User: The target is a SnoaL-like domain-containing protein from Pseudomonadota: MSNQIEHQRISALLDREEIRILRQHYSELLDGNNAERMDEVFTEDAEVVVTVGSMKGIAAIKQSLADAYQQFDTQQRAHFPFVHAITNHNIIITGENSATGSCYLLDLVTDRPSAQHPFLLVGRYQDEYARVNGEWRIAKTALDVVWPHAESDK

The starting nanobody, numbered sequentially, is: QVQLVESGGGSVQAGGSLRLSCAASGRTISNKAMAWFRQAPGKERENVAVISNDGDSAYYAESVKGRFTISRDNAKNTVYLQMNSLKPEDTAVYYCAALVSWETNYYAPEGYGYWGQGTQVTVSS

The two are predicted to dock like this:
Amino acid sequence: MSNQIEHQRISALLDREEIRILRQHYSELLDGNNAERMDEVFTEDAEVVVTVGSMKGIAAIKQSLADAYQQFDTQQRAHFPFVHAITNHNIIITGENSATGSCYLLDLVTDRPSAQHPFLLVGRYQDEYARVNGEWRIAKTALDVVWPHAESDK
Amino acid sequence: QVQLVESGGGSVQAGGSLRLSCAASGRTISNKAMAWFRQAPGKERENVAVISNDGDSAYYAESVKGRFTISRDNAKNTVYLQMNSLKPEDTAVYYCAALVSWETNYYAPEGYGYWGQGTQVTVSS
Repeated sequence: MSNQIEHQRISALLDREEIRILRQHYSELLDGNNAERMDEVFTEDAEVVVTVGSMKGIAAIKQSLADAYQQFDTQQRAHFPFVHAITNHNIIITGENSATGSCYLLDLVTDRPSAQHPFLLVGRYQDEYARVNGEWRIAKTALDVVWPHAESDK
Repeated sequence: QVQLVESGGGSVQAGGSLRLSCAASGRTISNKAMAWFRQAPGKERENVAVISNDGDSAYYAESVKGRFTISRDNAKNTVYLQMNSLKPEDTAVYYCAALVSWETNYYAPEGYGYWGQGTQVTVSS
């Protein structure tokens, strides 16, 4: 009994660490202009939900990120001019191949003058994770924008 | 590649109505959130309204809420802005824009990658 409980706790710890690394990998790929590699992060039928709609499927996700890169890289640099830092990543294992989690997003703009603050937004991801072929992936993510609000900018 | 062309602008007396259209070409806009912005002389470009990619949700600036209605017809690749009870302070160039980034402030222009040339709306007192 205690030996099986210890194995389950160790497996959950390893799973949480892998999911934490997965979320960091998303940010590294995004900040590195690697939208084409997002199948390393998302399931094939993953869903992204935001205030203004949703996208479903890895092809739509990759295309949307590629479009955003073209828009935000005003100097056509080799890297996206953002740092997508995550923090407070809470993860709950919900089954052998399923988990949920949340984390804050600090979206920092790296091409602003140093006299201006670097924040584009503060957000919170709400995630569903799935293990597919032995690998954790994001099956669903929803972004809630914590700051700024439309009214706060007026 | 998306090209956006606004139409329907013009001059109108206070209390009147206008309907703006934004026709997209090159690619469908059915997978993109769309917005109207306006810029009055000497002022910054400001959000007027945002509509979700499926048309089920719409958001409005407080100054136009209850008077303006954003809508879309994805089969025609077109977005509309119905403007009622117009006031002189609604005088501006109105721009249609398509969102390209989901991790942004949807009410600010930075997340919008495609813009029309604008259409003038003038409201006389």

How does it sit?

Model: Mostly through CDR3. Binder W102 lies among target V48, V50, M55, I61, S64 and L65, while binder E103 hydrogen-bonds to target Y26, H84 and Y125. CDR2 meets the target's T51–V52 loop, and CDR1 forms salt bridges with target D67. All structures and binding effects here come from evaluating modelled interfaces, not from measurement.

User: What does S101G do in CDR3?

Model: Binder S101 rests against target F72. Removing its side chain is predicted to strengthen binding. Glycine only grazes target S64 and A68, so the contacts don't explain the gain. This design becomes the reference, the one the next edit is made on and compared with.

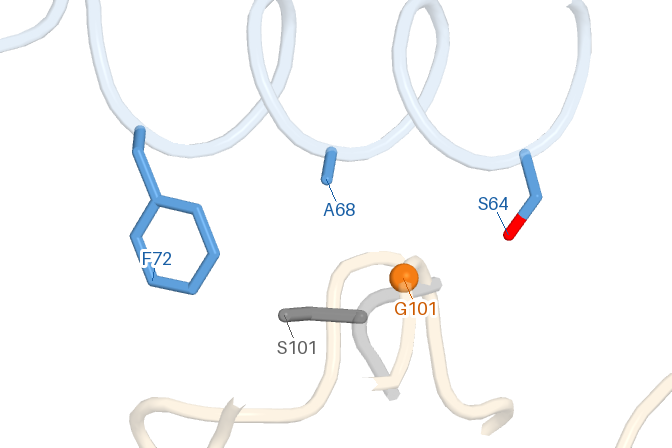
S101G with target S64, A68 and F72, showing the old side chain in gray, the new in orange and target residues in blue. The close-ups each come from a single predicted structure, whose polar contacts are dashed; a bond that most other predictions lack is treated as absent in the text.

User: And Y107R, further along CDR3?

Model: Binder Y107 lies against A150 in a loop near the target's C-terminus. Arginine is predicted to weaken binding. It still reaches A150, but a flexible chain may cover that surface less well than a flat ring. Tyrosine stays.

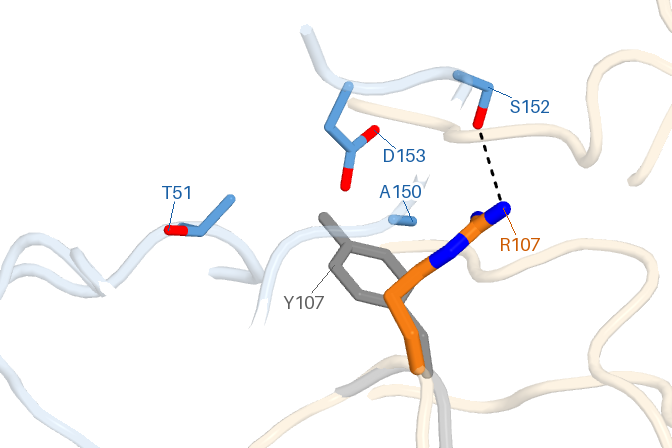
Y107R with target T51, A150, S152 and D153.

User: What about Y107K?

Model: This replaces the same ring on target A150, and predicted binding weakens. Lysine forms a salt bridge with target D153, which apparently does not repay the lost packing. The reference is unchanged.

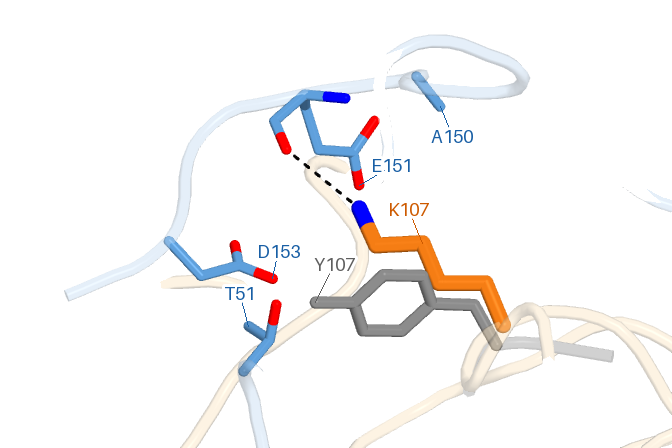
Y107K with target T51, A150, E151 and D153.

User: How does E103Q fare?

Model: Binder E103 hydrogen-bonds to target Y26, H84 and Y125, close to the like charge of target D107. Neutralizing it is predicted to weaken binding greatly. Glutamine keeps both tyrosine bonds but loses H84. That polar network probably needs a carboxylate, despite the nearby acid, and E103 stays.

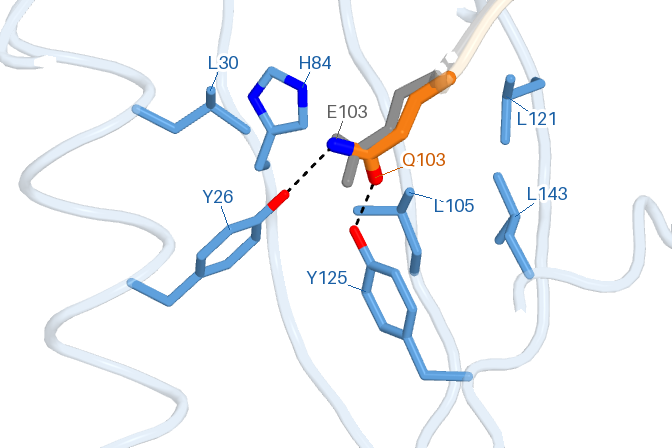
E103Q with target Y26, L30, H84, L105, L121, Y125 and L143.

User: What happens with Y106R?

Model: Binder Y106 in CDR3 contacts target V50, T51, V52 and V145. The edit is predicted to strengthen binding and is carried forward. Arginine merely brushes T51, but binder W102 gains backbone hydrogen bonds to that residue and binder L99 now meets V52. Removing the ring may let CDR3 settle against the target loop, outweighing a lost salt bridge between binder K32 and target D67.

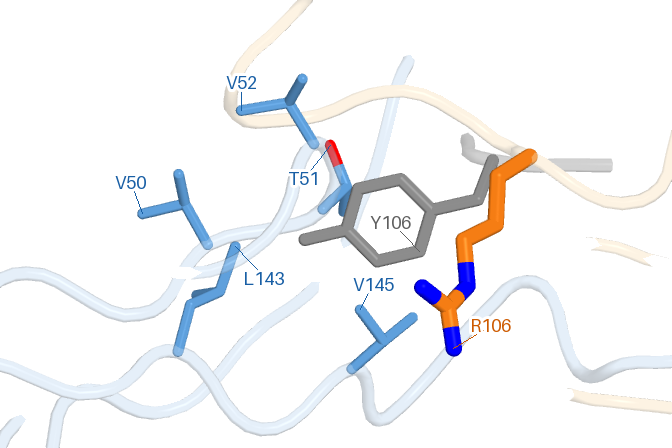
Y106R with target V50, T51, V52, L143 and V145.

User: And L99R?

Model: Binder L99, early in CDR3, sits against target V52. Arginine is predicted to weaken binding sharply. No reliable pose emerges, so there are no contacts to interpret, though a charge plausibly fits poorly beside valine. The edit is dropped.

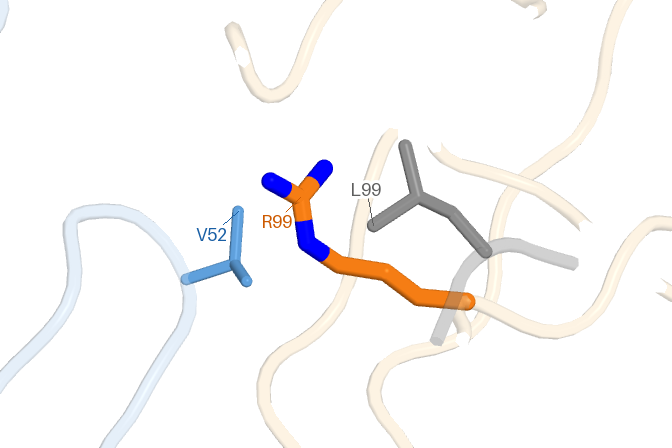
L99R with target V52.

User: What does Y107V do?

Model: In the current reference, binder Y107 touches target H149 and A150. Valine weakens predicted binding. It makes no lasting target contact, probably because it is too short, so tyrosine remains.

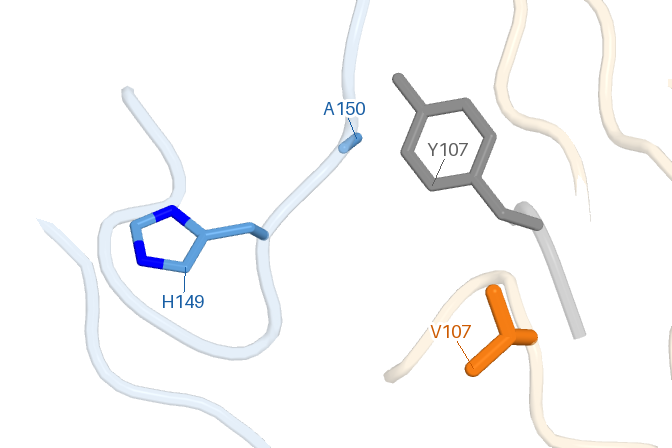
Y107V with target H149 and A150.

User: What about L99M?

Model: Leucine's partner here is target V52. Methionine is predicted to strengthen binding, giving a new reference. It reaches both T51 and V52, while binder V100 gains contact with target D67 and the backbone of binder E110 hydrogen-bonds to target Q71. A slim, flexible, nonpolar chain seems to follow the target loop well.

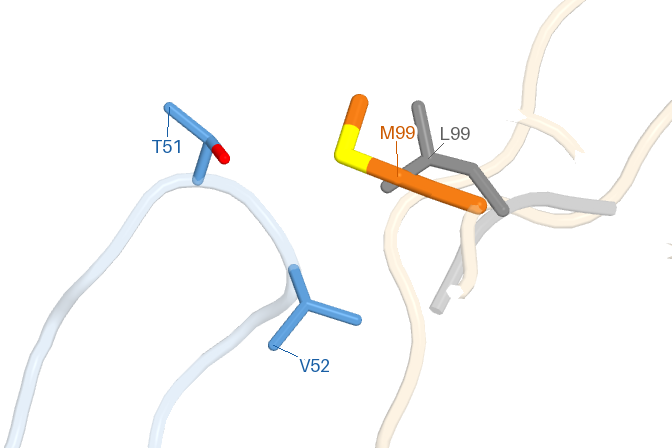
L99M with target T51 and V52.

User: How about N105I?

Model: Binder N105 in CDR3 leans on target P148. With isoleucine, binding is predicted to weaken. It adds contact with target L120, but binder A33 and N53 lose hydrogen bonds to target V52 and S54. The added packing may shift the nanobody's seating, and asparagine is kept.

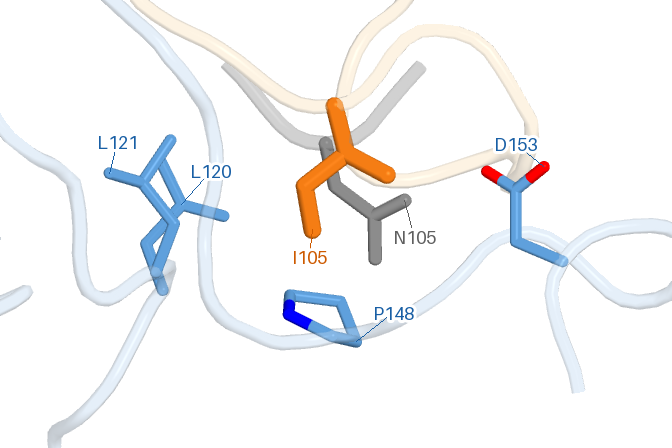
N105I with target L120, L121, P148 and D153.

User: And M99F?

Model: Binder M99 spans target T51 and V52. The prediction is much weaker binding. Phenylalanine touches the same pair, but neighbouring binder V100 comes off target D67 and A68, and binder N53 loses its bond to target S54. The rigid ring likely crowds the site, so methionine stays.

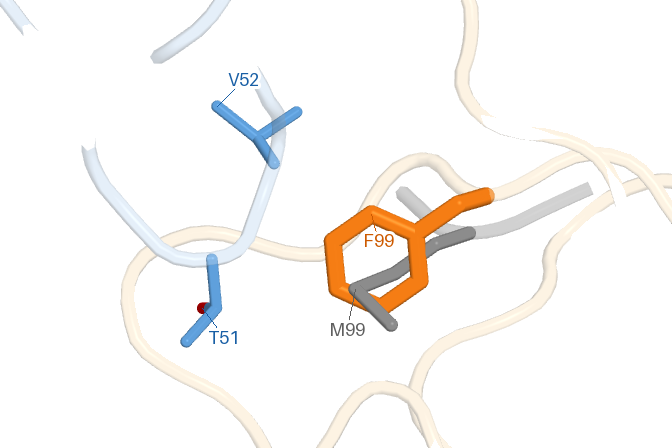
M99F with target T51 and V52.

User: What does I29S do in CDR1?

Model: Binder I29 has no persistent contact with the target. Serine is predicted to weaken binding and is not kept. It makes no steady contact either, yet binder W102 loses a backbone bond to target T51 and binder V100 leaves target D67 and A68. Isoleucine may support the binding loops from within.

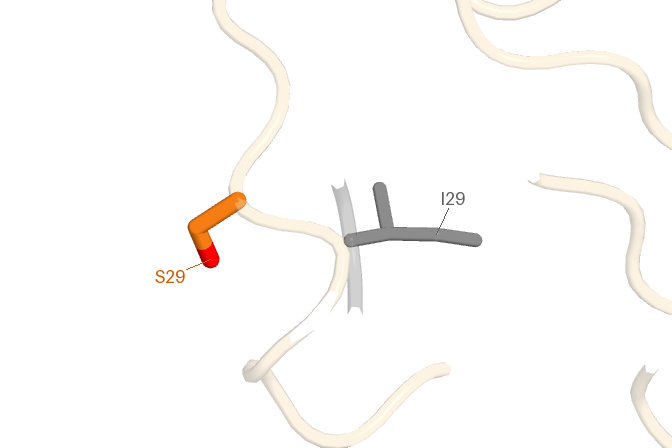
I29S, with no target residue near enough to be drawn.

User: What about V100L?

Model: Binder V100 in CDR3 nestles against D67, A68 and Q71 on a target helix. This edit is predicted to weaken binding substantially. Leucine retains only Q71, and binder W102 loses target L30. The longer chain probably fits the helix poorly and displaces CDR3. Valine remains.

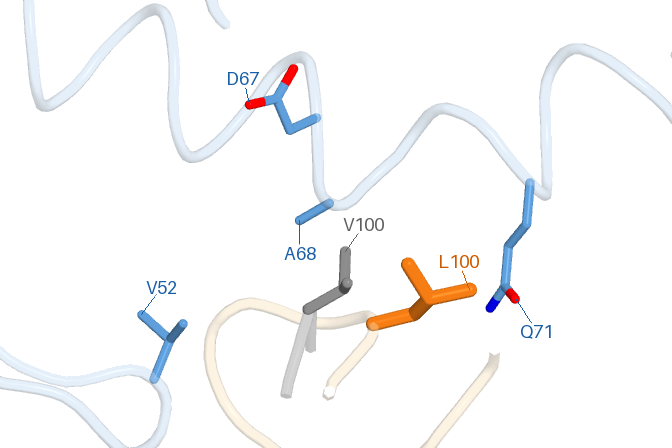
V100L with target V52, D67, A68 and Q71.

User: How does E110L fare?

Model: Binder E110 in CDR3 forms a salt bridge with target R112 and a backbone hydrogen bond to target Q71. Predicted binding becomes far weaker. Leucine makes neither interaction and only skims target F72, R112 and L120. The charge pair likely anchors this end of CDR3, so the reference stands.

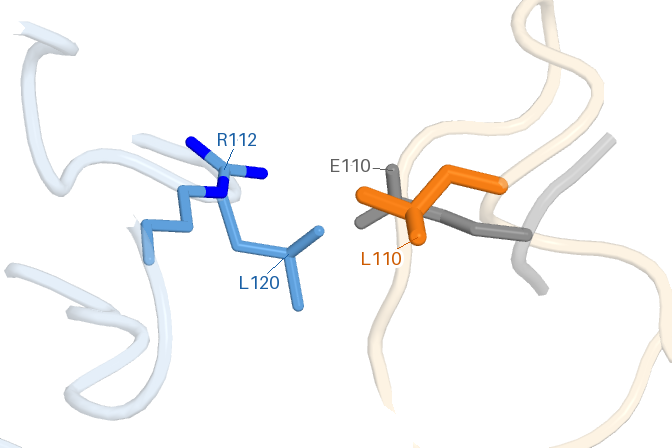
E110L with target R112 and L120.

User: And Y107N?

Model: Binder Y107 now covers target P148, H149 and A150. Asparagine is predicted to weaken binding markedly and is discarded. It makes only glancing contact with target H149 and E151. Together with the arginine, lysine and valine results, this suggests the loop prefers a broad aromatic surface.

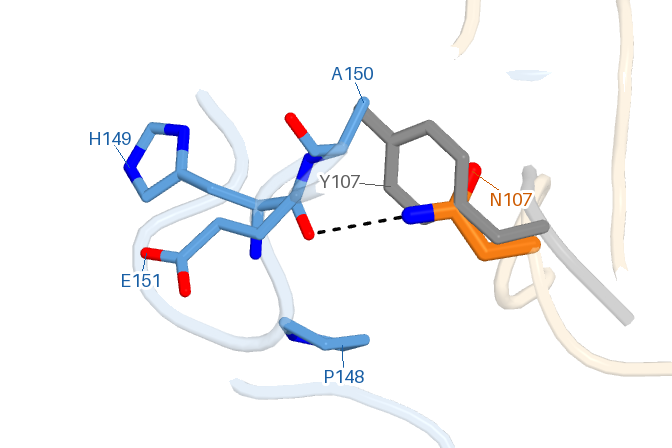
Y107N with target P148, H149, A150 and E151.

User: What does G101D do?

Model: Binder G101 lightly touches target T51, V52 and Q71. Aspartate is predicted to leave binding about the same. It grazes those residues and A68, so there seems to be room for a side chain but little for this one to gain. Glycine is retained.

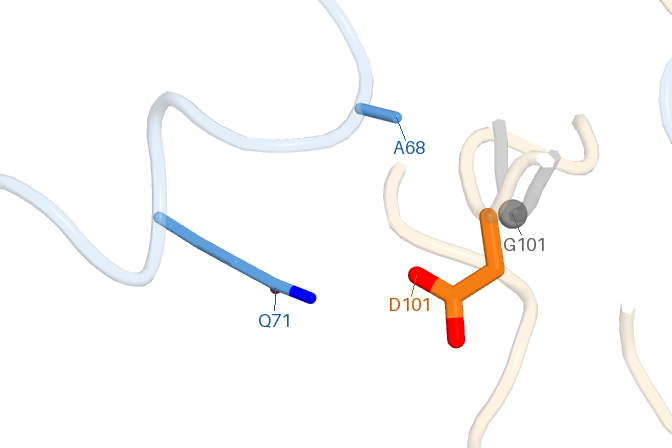
G101D with target A68 and Q71.

User: Which design comes out best?

Model: The one carrying S101G, Y106R and L99M, predicted to bind far more strongly than the start, with a confidently modelled interface: QVQLVESGGGSVQAGGSLRLSCAASGRTISNKAMAWFRQAPGKERENVAVISNDGDSAYYAESVKGRFTISRDNAKNTVYLQMNSLKPEDTAVYYCAAMVGWETNRYAPEGYGYWGQGTQVTVSS

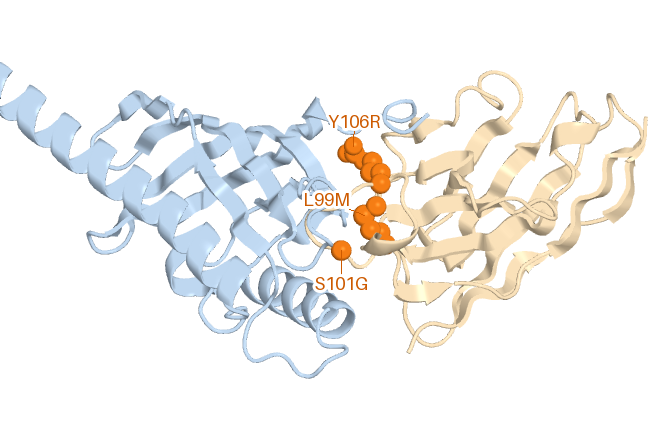
The whole final complex, with the target pale blue, the binder pale orange and side chains that differ from the start as orange spheres.

User: What does this target want from a binder?

Model: The predictions favor a CDR3 that lies closely along target T51 and V52, making backbone hydrogen bonds. Binder W102 fills the neighbouring hydrophobic site, though no step tests replacing it. Glutamate is favored at binder 103, for target Y26, H84 and Y125, and at binder 110, for target R112.

Around these, the predictions favor flexible methionine at binder 99, compact valine at 100, arginine over tyrosine at 106 and tyrosine at 107. Glycine beats serine at 101, where aspartate is also tolerated, and N105 and I29 are best kept. They argue against arginine or phenylalanine at 99, extra length at 100, neutralizing either glutamate, and trading the ring at 107 for a small or positively charged side chain, even one that gains a salt bridge.